# An antibody Fv interface on a putative pterin-4-alpha-carbinolamine dehydratase

A surface that mixes arginines and glutamates with exposed nonpolar side chains poses a chemical problem: a binder must cover the nonpolar parts without stripping water from charges that it leaves unpaired. The site considered here, formed by helices and loops of a putative pterin-4-alpha-carbinolamine dehydratase from Nitrososphaerota, was such a surface.

Target sequence: MEGALTRRLKVEEAKRMVARIRPWRLAGRYIYRSVKTRDFAEALKLLNRIARVAEEANHHPDVELGYGYLRLRLTTHDAGGLTVRDFSLAERVERVISLWSRGLRGRRRV

Starting Fv: VH: EVKLVESGGGLVKPGGSLKLSCAASGFTYSFQLYSWVRQTADKRLEWVASIIPGERILYSGSVKGRFTISRDIARNILYLQMSSLRSEDTAMYYCARSDGDSFALAYWGQGTLVTVSA VL: DVVVTQTPLSLPVSLGDQASISCRSSQSLLDSRGEDDLEWYLQKPGQSPKLLIYKGSKRASGVPDRFSGSGSGTDFTLKISRVEAEDLGVYYCFQILHSPFTFGGGTKLEIK

In silico complex, binder last:
């Protein structure tokens, strides 16, 4: 059953919302985020942090992981497109990425 | 550390108008549910209106056409413009907002009292 | 509109008792993802409502584990395993699947 808060977004709604999470990009029924990392181990550690927020939300990105990169895409499959859940999760994920990249990882970089 | 503070309540005659404000401070995610909920003297709670991400607006049937919910995004203020007020609109008005991924109302203000009386 | 009915309206208890509050919805609150869009709130005297449970059974941050939510679809229960003085007040269930969103009528938890 489709809830009042979880209906599929119209194209114009999705365009306005993706503009508020700038590293994420809109394409078709998905929003995307690519992250460059030092190596495979760093990409995996970042993915594990992201996985925790995805599990809490019970909403999960499609993930591509390789040496030096992590790519994420979000959609709501049972809605056939984007819903507010995709954007809410993306913002939480973006906070994780931002904190990780600013050196809150226990070693200080200026 | 999110703090919500309502203001603008008061005494008004039937048919009158009143504008409520809810100022927010502290860090919040951008994609939240923004709501007004009211409580009558008998302690019943009634959902009034919400803004959901994507700027979709929902109203309860009891206020639709009379109340307008809106936001000033830059100032982080939620508004409720009330018109054609009736005695049954007398209540404590709370603003509330979600904390992201569940849309459950995690943050509530202290409320502002609206009294509609001749 | 979805009607949400709470029972009992008043629940007198002694400190240390288990308390159980029922919430019944006129329509299923189970969404297409298999989650229940049902919440529980507590309003202590002189305070604003406070979120206890969301998605039928998940405790909000800072809520003690003596609070548990259970049930699915149309029938939901909030249990308090051992009532403490700080638990007294009015409990509300709230559905957010169907607009307009609706609260139950409240259950006052009070000392015998």
């Amino acid at each position: 059953m489709e809830g009042a808060l979880t209906r599929r977004l119209k194209v114009e709604e999705a365009k306005r919302m993706v503009a508020r999470i700038r590293p994420w990009r809109l394409a078709g029924r998905y929003i995307y985020r690519s992250v460059k990392t030092r190596d495979f181990a760093e990409a995996l550690k970042l993915l594990n942090r992201i996985a925790r927020v995805a599990e809490e939300a019970n909403h999960h990105p499609d993930v591509e992981l390789g040496y030096g990169y992590l790519r994420l895409r979000l959609t709501t499959h049972d809605a056939g497109g984007l819903t507010v859940r995709d954007f809410s999760l993306a913002e939480r994920v973006e906070r994780v990425i931002s904190l990780w990249s600013r050196g809150l990882r226990g070693r200080r970089r200026v | 550390e999110v703090k919500l503070v309502e203001s603008g309540g008061g005494l008004v005659k039937p048919g009158g108008s009143l504008k409520l404000s809810c100022a927010a401070s502290g860090f919040t995610y951008s994609f939240q549910l923004y709501s007004w909920v009211r409580q009558t003297a008998d302690k019943r709670l009634e959902w009034v209106a919400s803004i959901i991400p994507g700027e979709r607006i929902l109203y309860s049937g009891s206020v639709k056409g009379r109340f307008t919910i809106s936001r000033d995004i830059a100032r982080n203020i939620l508004y409720l413009q009330m018109s054609s007020l009736r005695s049954e609109d007398t209540a404590m008005y709370y603003c509330a907002r979600s904390d992201g991924d569940s849309f459950a109302l995690a943050y509530w203000g202290q409320g502002t009292l609206v009294t509609v009386s001749a | 509109d979805v009607v949400v009915t709470q029972t009992p309206l008043s629940l007198p208890v002694s400190l240390g008792d288990q308390a159980s509050i029922s919430c019944r919805s006129s329509q299923s609150l189970l969404d297409s993802r298999g989650e229940d869009d049902l919440e529980w709130y507590l309003q202590k005297p002189g305070q604003s409502p406070k979120l206890l449970i969301y998605k039928g059974s998940k405790r909000a941050s800072g809520v003690p584990d003596r609070f548990s939510g259970s049930g699915s679809g149309t029938d939901f229960t909030l249990k308090i395993s051992r009532v403490e003085a700080e638990d007294l007040g009015v409990y509300y269930c709230f559905q957010i699947l169907h607009s307009p969103f609706t609260f139950g009528g409240g259950t006052k938890l009070e000392i015998k």

All structures were computed models, and all binding outcomes were predictions drawn from them, not measurements. Numbering is sequential along each chain and follows no antibody scheme. Binder residues are marked VH or VL, and unmarked residues belong to the target. Each candidate was built on the current lead, the best design up to that point.

## The nonpolar patches and CDR-H1

When VH L33E and VL F101M were put into the starting design, predicted affinity fell sharply. VH L33 had rested against target L5, and VL F101 against A4 and L5. The candidate could not be placed reliably on the target, so its contacts were unknown. A carboxylate beside L5 would plausibly be costly to bury, although loss of the aromatic ring may also have contributed.

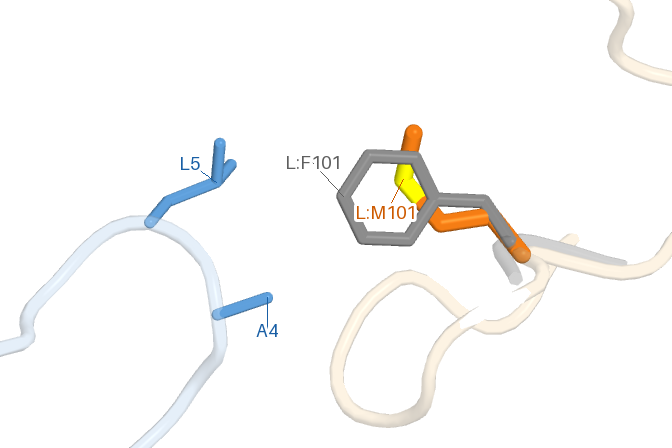
VL F101M beside target A4 and L5, with the variant laid onto the earlier pose, the old side chain in gray, the new one in orange and target residues in blue. Only one of the repeated predictions is pictured each time, with dashes for its possible hydrogen bonds; the description keeps to bonds found in a majority of the models.

The variant carrying VH F31E and VH G54Y looked, in the model, like a far worse binder than the current lead. VH F31 had lain against target M17, I21, F87 and E91, with a backbone hydrogen bond to E91, whereas VH G54 had only grazed E13, R16 and M17. No dependable pose emerged. Glutamate probably suited neither the nonpolar patch nor the charge of E91, but crowding by the new tyrosine could not be excluded.

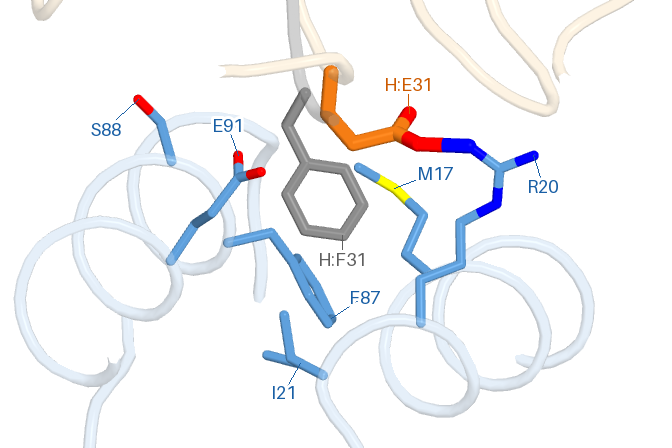
VH F31E among target M17, R20, I21, F87, S88 and E91.

In a word, the predicted effect of VH G100A with VL H98Y was neutral. Where the glycine had skimmed target S88, VH A100 formed a backbone hydrogen bond to it and leaned on R92. VL Y98 extended the histidine's contact with M1 to E2 and G3. However, VL D31 traded its salt bridge with R85 for contact with T6, and VL S32 lost its backbone hydrogen bond with M1. Gains and losses apparently cancelled, and neither substitution was kept.

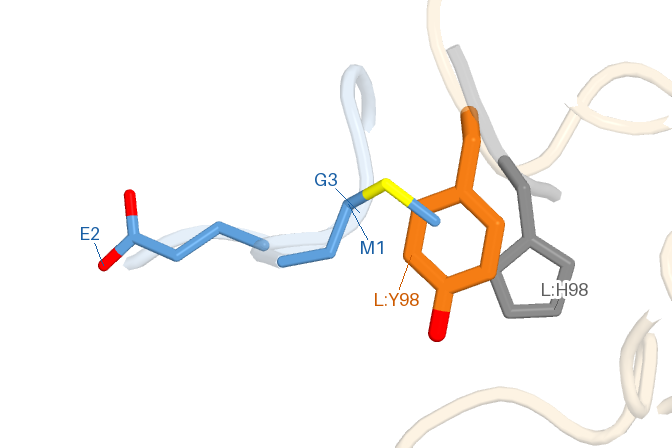
VL H98Y beside target M1, E2 and G3.

With VH Y29T and VL K58T introduced, computed affinity fell. VH Y29 had spanned target E91, R92 and R95, but threonine scarcely reached E91 and R95, and VH F31 lost its backbone hydrogen bond to E91. VL position 58 had no persistent target contact with either side chain. The tyrosine was therefore the likelier loss, since a short, branched residue cannot lie along several long side chains as a ring can.

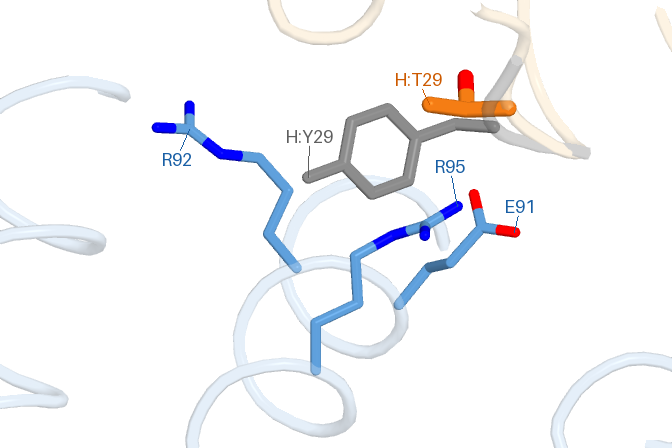
VH Y29T facing target E91, R92 and R95.

## CDR-H2 and the target's N-terminal segment

The candidate combining VH L58W and VL H98Y was predicted to be a better binder than the current lead, and both substitutions were carried forward. VH L58 had only brushed target A4, whereas tryptophan covered A4 and L5. VL position 98 touched M1 before and after. Nearby, VH R56 gained a hydrogen bond to the R7 backbone, and VH I52 moved from L5 to V84. The broad indole offered a plausible explanation, particularly as VL H98Y had already appeared in a neutral pair, but it was not tested alone.

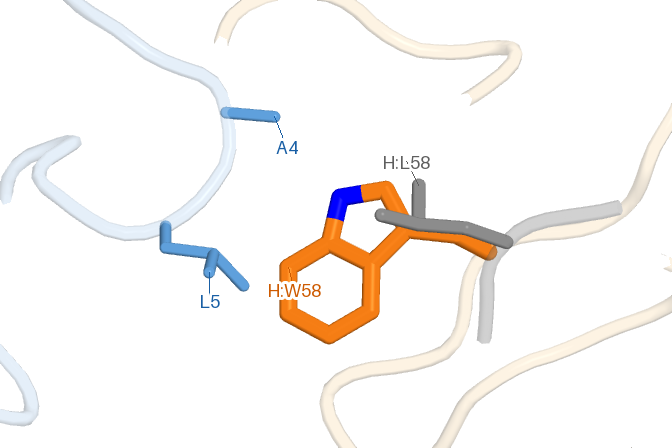
VH L58W beside target A4 and L5.

## CDR-H1 and the surrounding loops

The prediction for VH Y29I, VH G54L and VL L97I together was, in short, far worse. In the current lead, VH Y29 lay across target E91, R92 and R95, and the VH G54 backbone hydrogen-bonded to R16. VL L97 touched G3 and paired its backbone with that of A4. The candidate had no well-defined binding mode, leaving open whether the missing ring, the lost glycine flexibility or the added branching mattered most.

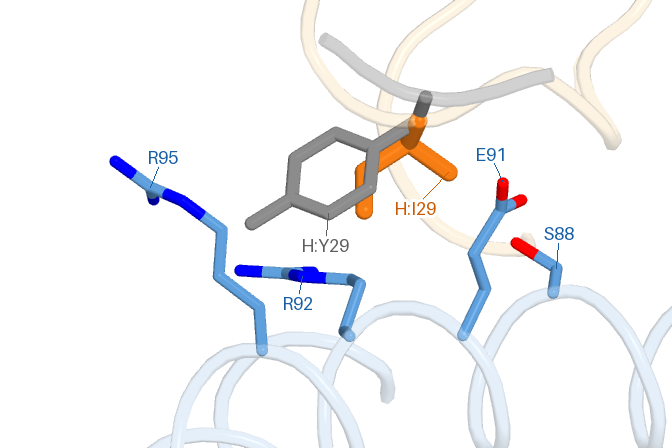
VH Y29I near target S88, E91, R92 and R95.

When VH Y29N and VH F31S were placed in the binder, expected affinity dropped steeply. These substitutions removed both the ring lying over target E91, R92 and R95 and the ring seated among M17, R20, F87, S88 and E91. The model gave no trustworthy arrangement for the candidate. Small polar side chains presumably could not replace so much packing surface.

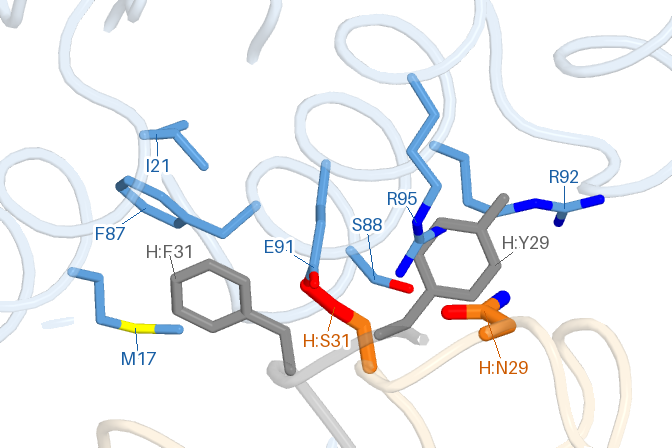
VH F31S and VH Y29N with target M17, I21, F87, S88, E91, R92 and R95.

The VH Y29V and VL R33G variant looked like a much weaker binder than the current lead in the prediction. Valine replaced the tyrosine on the E91 helix, while glycine removed an arginine that had hydrogen-bonded to the backbone of target N58 and rested against R85 despite their like charges. The new contacts could not be assigned with confidence. Any relief of charge repulsion was apparently too small to offset the losses.

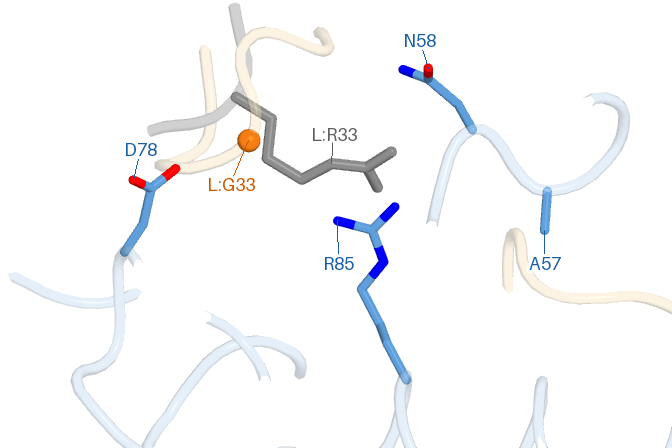
VL R33G near target A57, N58, D78 and R85.

Summed up in a word, the computed result of VH G54R with VL Y98H was neutral, and the current lead was retained. The glycine's backbone hydrogen bond to target R16 gave way to an arginine near the like-charged R20, while VH P53 and VH E55 gained contact with M17, perhaps in compensation. VL H98 touched M1 as tyrosine had, suggesting that either ring served there.

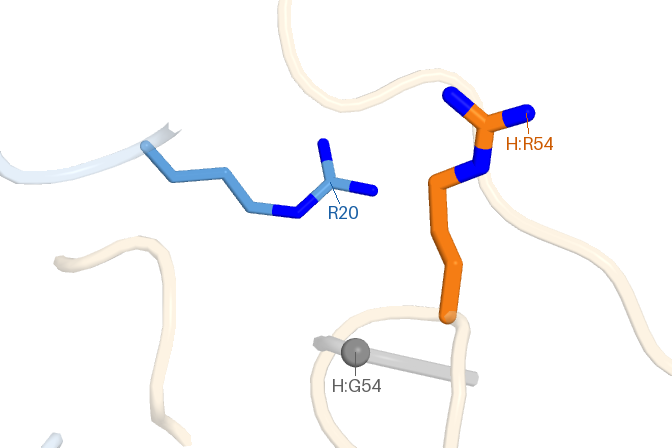
VH G54R near target R20, with the old binder laid onto the new pose.

## CDR-H3 and its neighbors

On introduction of VH S30N, VH G100P and VL L97K, predicted affinity rose markedly, and this candidate became the current lead. VH P100 pressed against target R92 and the C-terminal V110, where glycine had barely reached R92. VH F27 also met V110, and VH T28 contacted R109 and formed a backbone-to-backbone hydrogen bond with V110.

VH N30 gave up the serine's side-chain hydrogen bonds to R20 and E91 but kept the backbone bond to E91. VL K97 likewise lost contact with G3 and kept its backbone bond with A4. Proline may have stiffened CDR-H3 and helped seat the target's tail, although the gain could be assigned only to the three substitutions together.

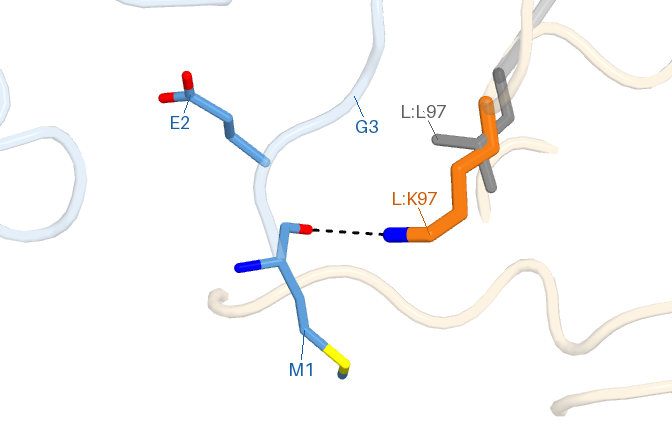
VL L97K beside target M1, E2 and G3.

The variant with VH E55V and VH D101N was modeled as a worse binder than the current lead. VH V55 reached target M17, where glutamate had made no lasting contact. VH D101 had sat against the like-charged E56 while forming salt bridges with R92 and R108, and asparagine offered only a hydrogen bond to R92. VH N30 gained bonds to R20, but VH F27 and VH T28 released the tail. The lost salt bridges and tail contacts may have outweighed the gains in this combination.

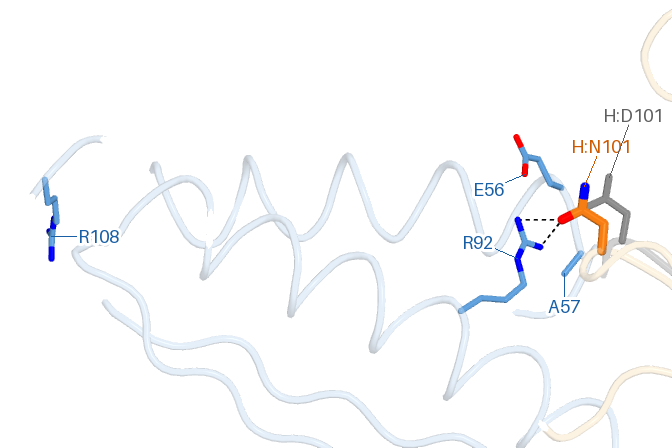
VH D101N among target E56, A57, R92 and R108.

In brief, the predicted outcome of VH F103N with VL F101L was far worse. VH F103 had contacted target T6 and V84, whereas asparagine hydrogen-bonded to E2. VL L101 did not maintain the phenylalanine's contacts with A4 and L5. The Fv shifted, and VH F27 and VH T28 lost their hold on the tail, suggesting that one or both rings had helped set the binder's orientation.

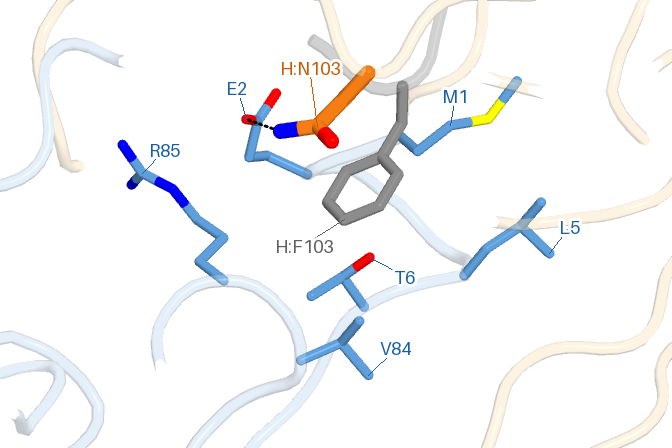
VH F103N with target M1, E2, L5, T6, V84 and R85.

When VH F31I, VH W58F and VH D101R were introduced, modeled affinity fell substantially. VH I31 retained target F87, S88 and E91 but no longer reached M17, R20 or I21. VH F58 kept A4 and lost L5. VH R101 touched E56 but forfeited the salt bridges with R92 and R108, and tail contacts were lost as well. Reduced nonpolar coverage and a positive charge near target arginines were both plausible causes.

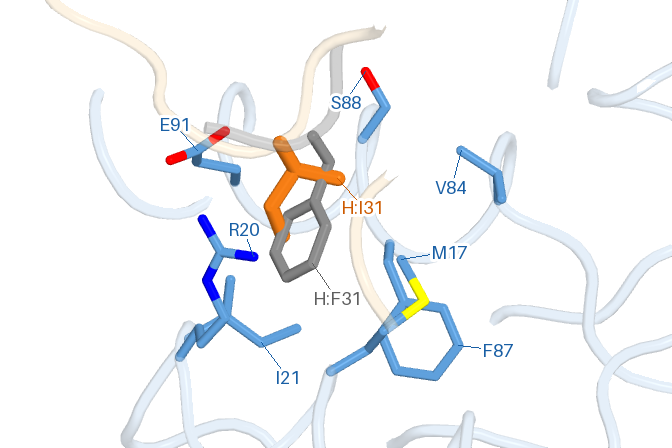
VH F31I among target M17, R20, I21, V84, F87, S88 and E91.

The candidate bearing VH Y29N, VH N30S and VL K55R looked, by prediction, like a far poorer binder than the current lead. VH Y29 by then contacted target R109 and V110 as well as E91, R92 and R95, whereas asparagine only grazed E91. VH S30 regained its side-chain hydrogen bond to E91, and VL R55, like the lysine, left a positive charge near R85. The pose moved and tail contacts were lost, consistent with the tyrosine having bridged helix and tail.

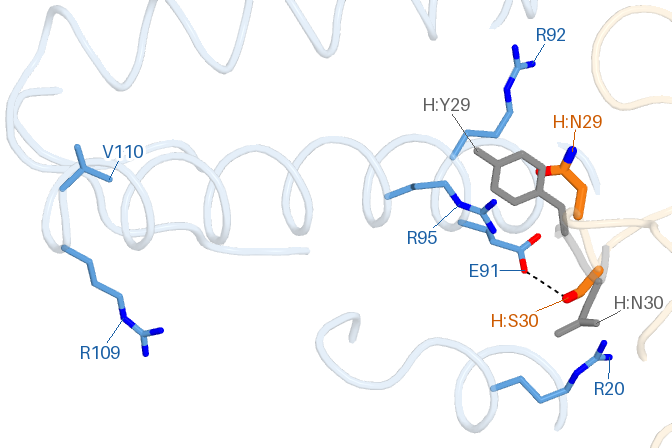
VH Y29N and VH N30S near target R20, E91, R92, R95, R109 and V110.

## CDR-H2 and the surface around target M17 and V84

In a word, the prediction for VH G54N, VH R56L and VH D101N was better, and all three were carried forward. VH R56 had touched target L9, bonded to the R7 and R8 backbones and formed a salt bridge with E13. Leucine instead nestled against L9, E13 and M17. VH N54, like the glycine, made only glancing contact, now with R20. VH P53 and VH E55 closed onto M17, and VH E55 gained a salt bridge with R20.

VH N101 again replaced the salt bridges with a hydrogen bond to R92. Because that substitution had also appeared in a worse candidate, the repacking of CDR-H2 seemed the likelier source of improvement.

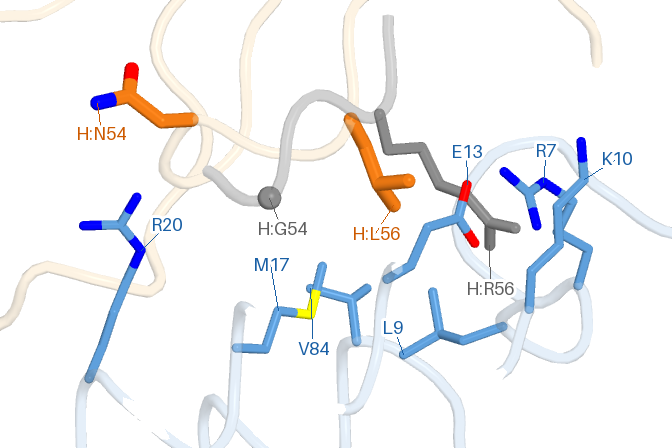
VH R56L and VH G54N with target R7, L9, K10, E13, M17, R20 and V84.

With VH F31V, VH L33N and VH L56Y in the binder, predicted affinity declined sharply, and no credible pose was found. Valine shortened the side chain that had reached from target M17 and I21 to F87, asparagine put a polar group where leucine had met L5, and tyrosine added bulk at the contact with L9, E13 and M17. Any of these could have disturbed the fit.

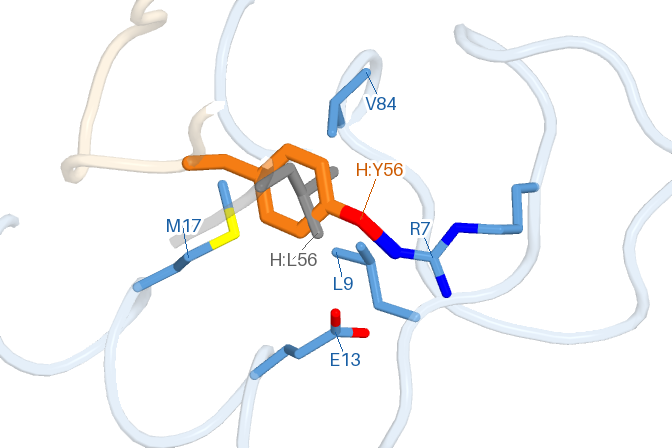
VH L56Y near target R7, L9, E13, M17 and V84.

The VH I52P and VL I96T variant appeared in the model to be a far worse binder than the current lead. VH I52 had rested on target V84 and VL I96 on L5, and neither replacement held a stable contact. The Fv shifted, separating VH L33 from L5 and VH P53 from M17. Both substitutions reduced nonpolar bulk, and proline may also have distorted CDR-H2.

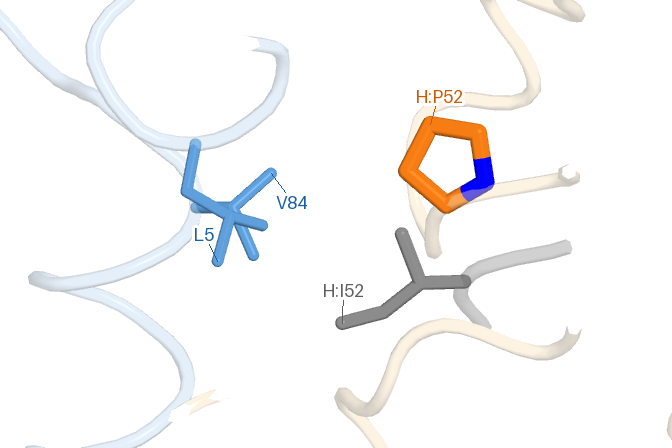
VH I52P near target L5 and V84.

## The whole interface

The best design carried VH S30N, VH G54N, VH R56L, VH L58W, VH G100P and VH D101N, together with VL L97K and VL H98Y. It was predicted to bind far better than the starting Fv, and its interface was modeled with confidence.

Final Fv: VH: EVKLVESGGGLVKPGGSLKLSCAASGFTYNFQLYSWVRQTADKRLEWVASIIPNELIWYSGSVKGRFTISRDIARNILYLQMSSLRSEDTAMYYCARSDPNSFALAYWGQGTLVTVSA VL: DVVVTQTPLSLPVSLGDQASISCRSSQSLLDSRGEDDLEWYLQKPGQSPKLLIYKGSKRASGVPDRFSGSGSGTDFTLKISRVEAEDLGVYYCFQIKYSPFTFGGGTKLEIK

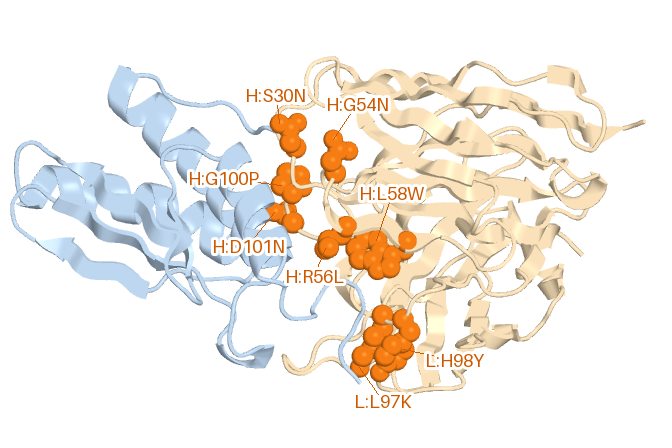
The whole final complex, with the target in pale blue, the binder in pale orange and side chains that differ from the start as orange spheres.

Because substitutions were always made in groups, preferences at single positions remained inferences. The predictions most consistently favored aromatic residues in CDR-H1: VH F31 among target M17, I21 and F87, and VH Y29 between the E91 helix and the tail. They also favored nonpolar cover for target A4, L5 and V84, supplied by VH L33, VH I52, VH W58, VH F103, VL I96 and VL F101.

At the edges, the favored design placed VH L56 against target L9 and M17, and held V110 with VH P100, VH F27 and the VH T28 backbone. It paired VH E55 with R20 and VH D99 with R108, while the neutral VH N101 sufficed beside R92. VH position 54 and VL position 98 each tolerated several side chains.

The predictions argued against shrinking the CDR-H1 rings, putting polar or charged groups against L5 and V84, and, more tentatively, placing arginine at VH position 101. Overall, they favored broad aromatic and aliphatic packing, supported by backbone hydrogen bonds and selected charge pairs.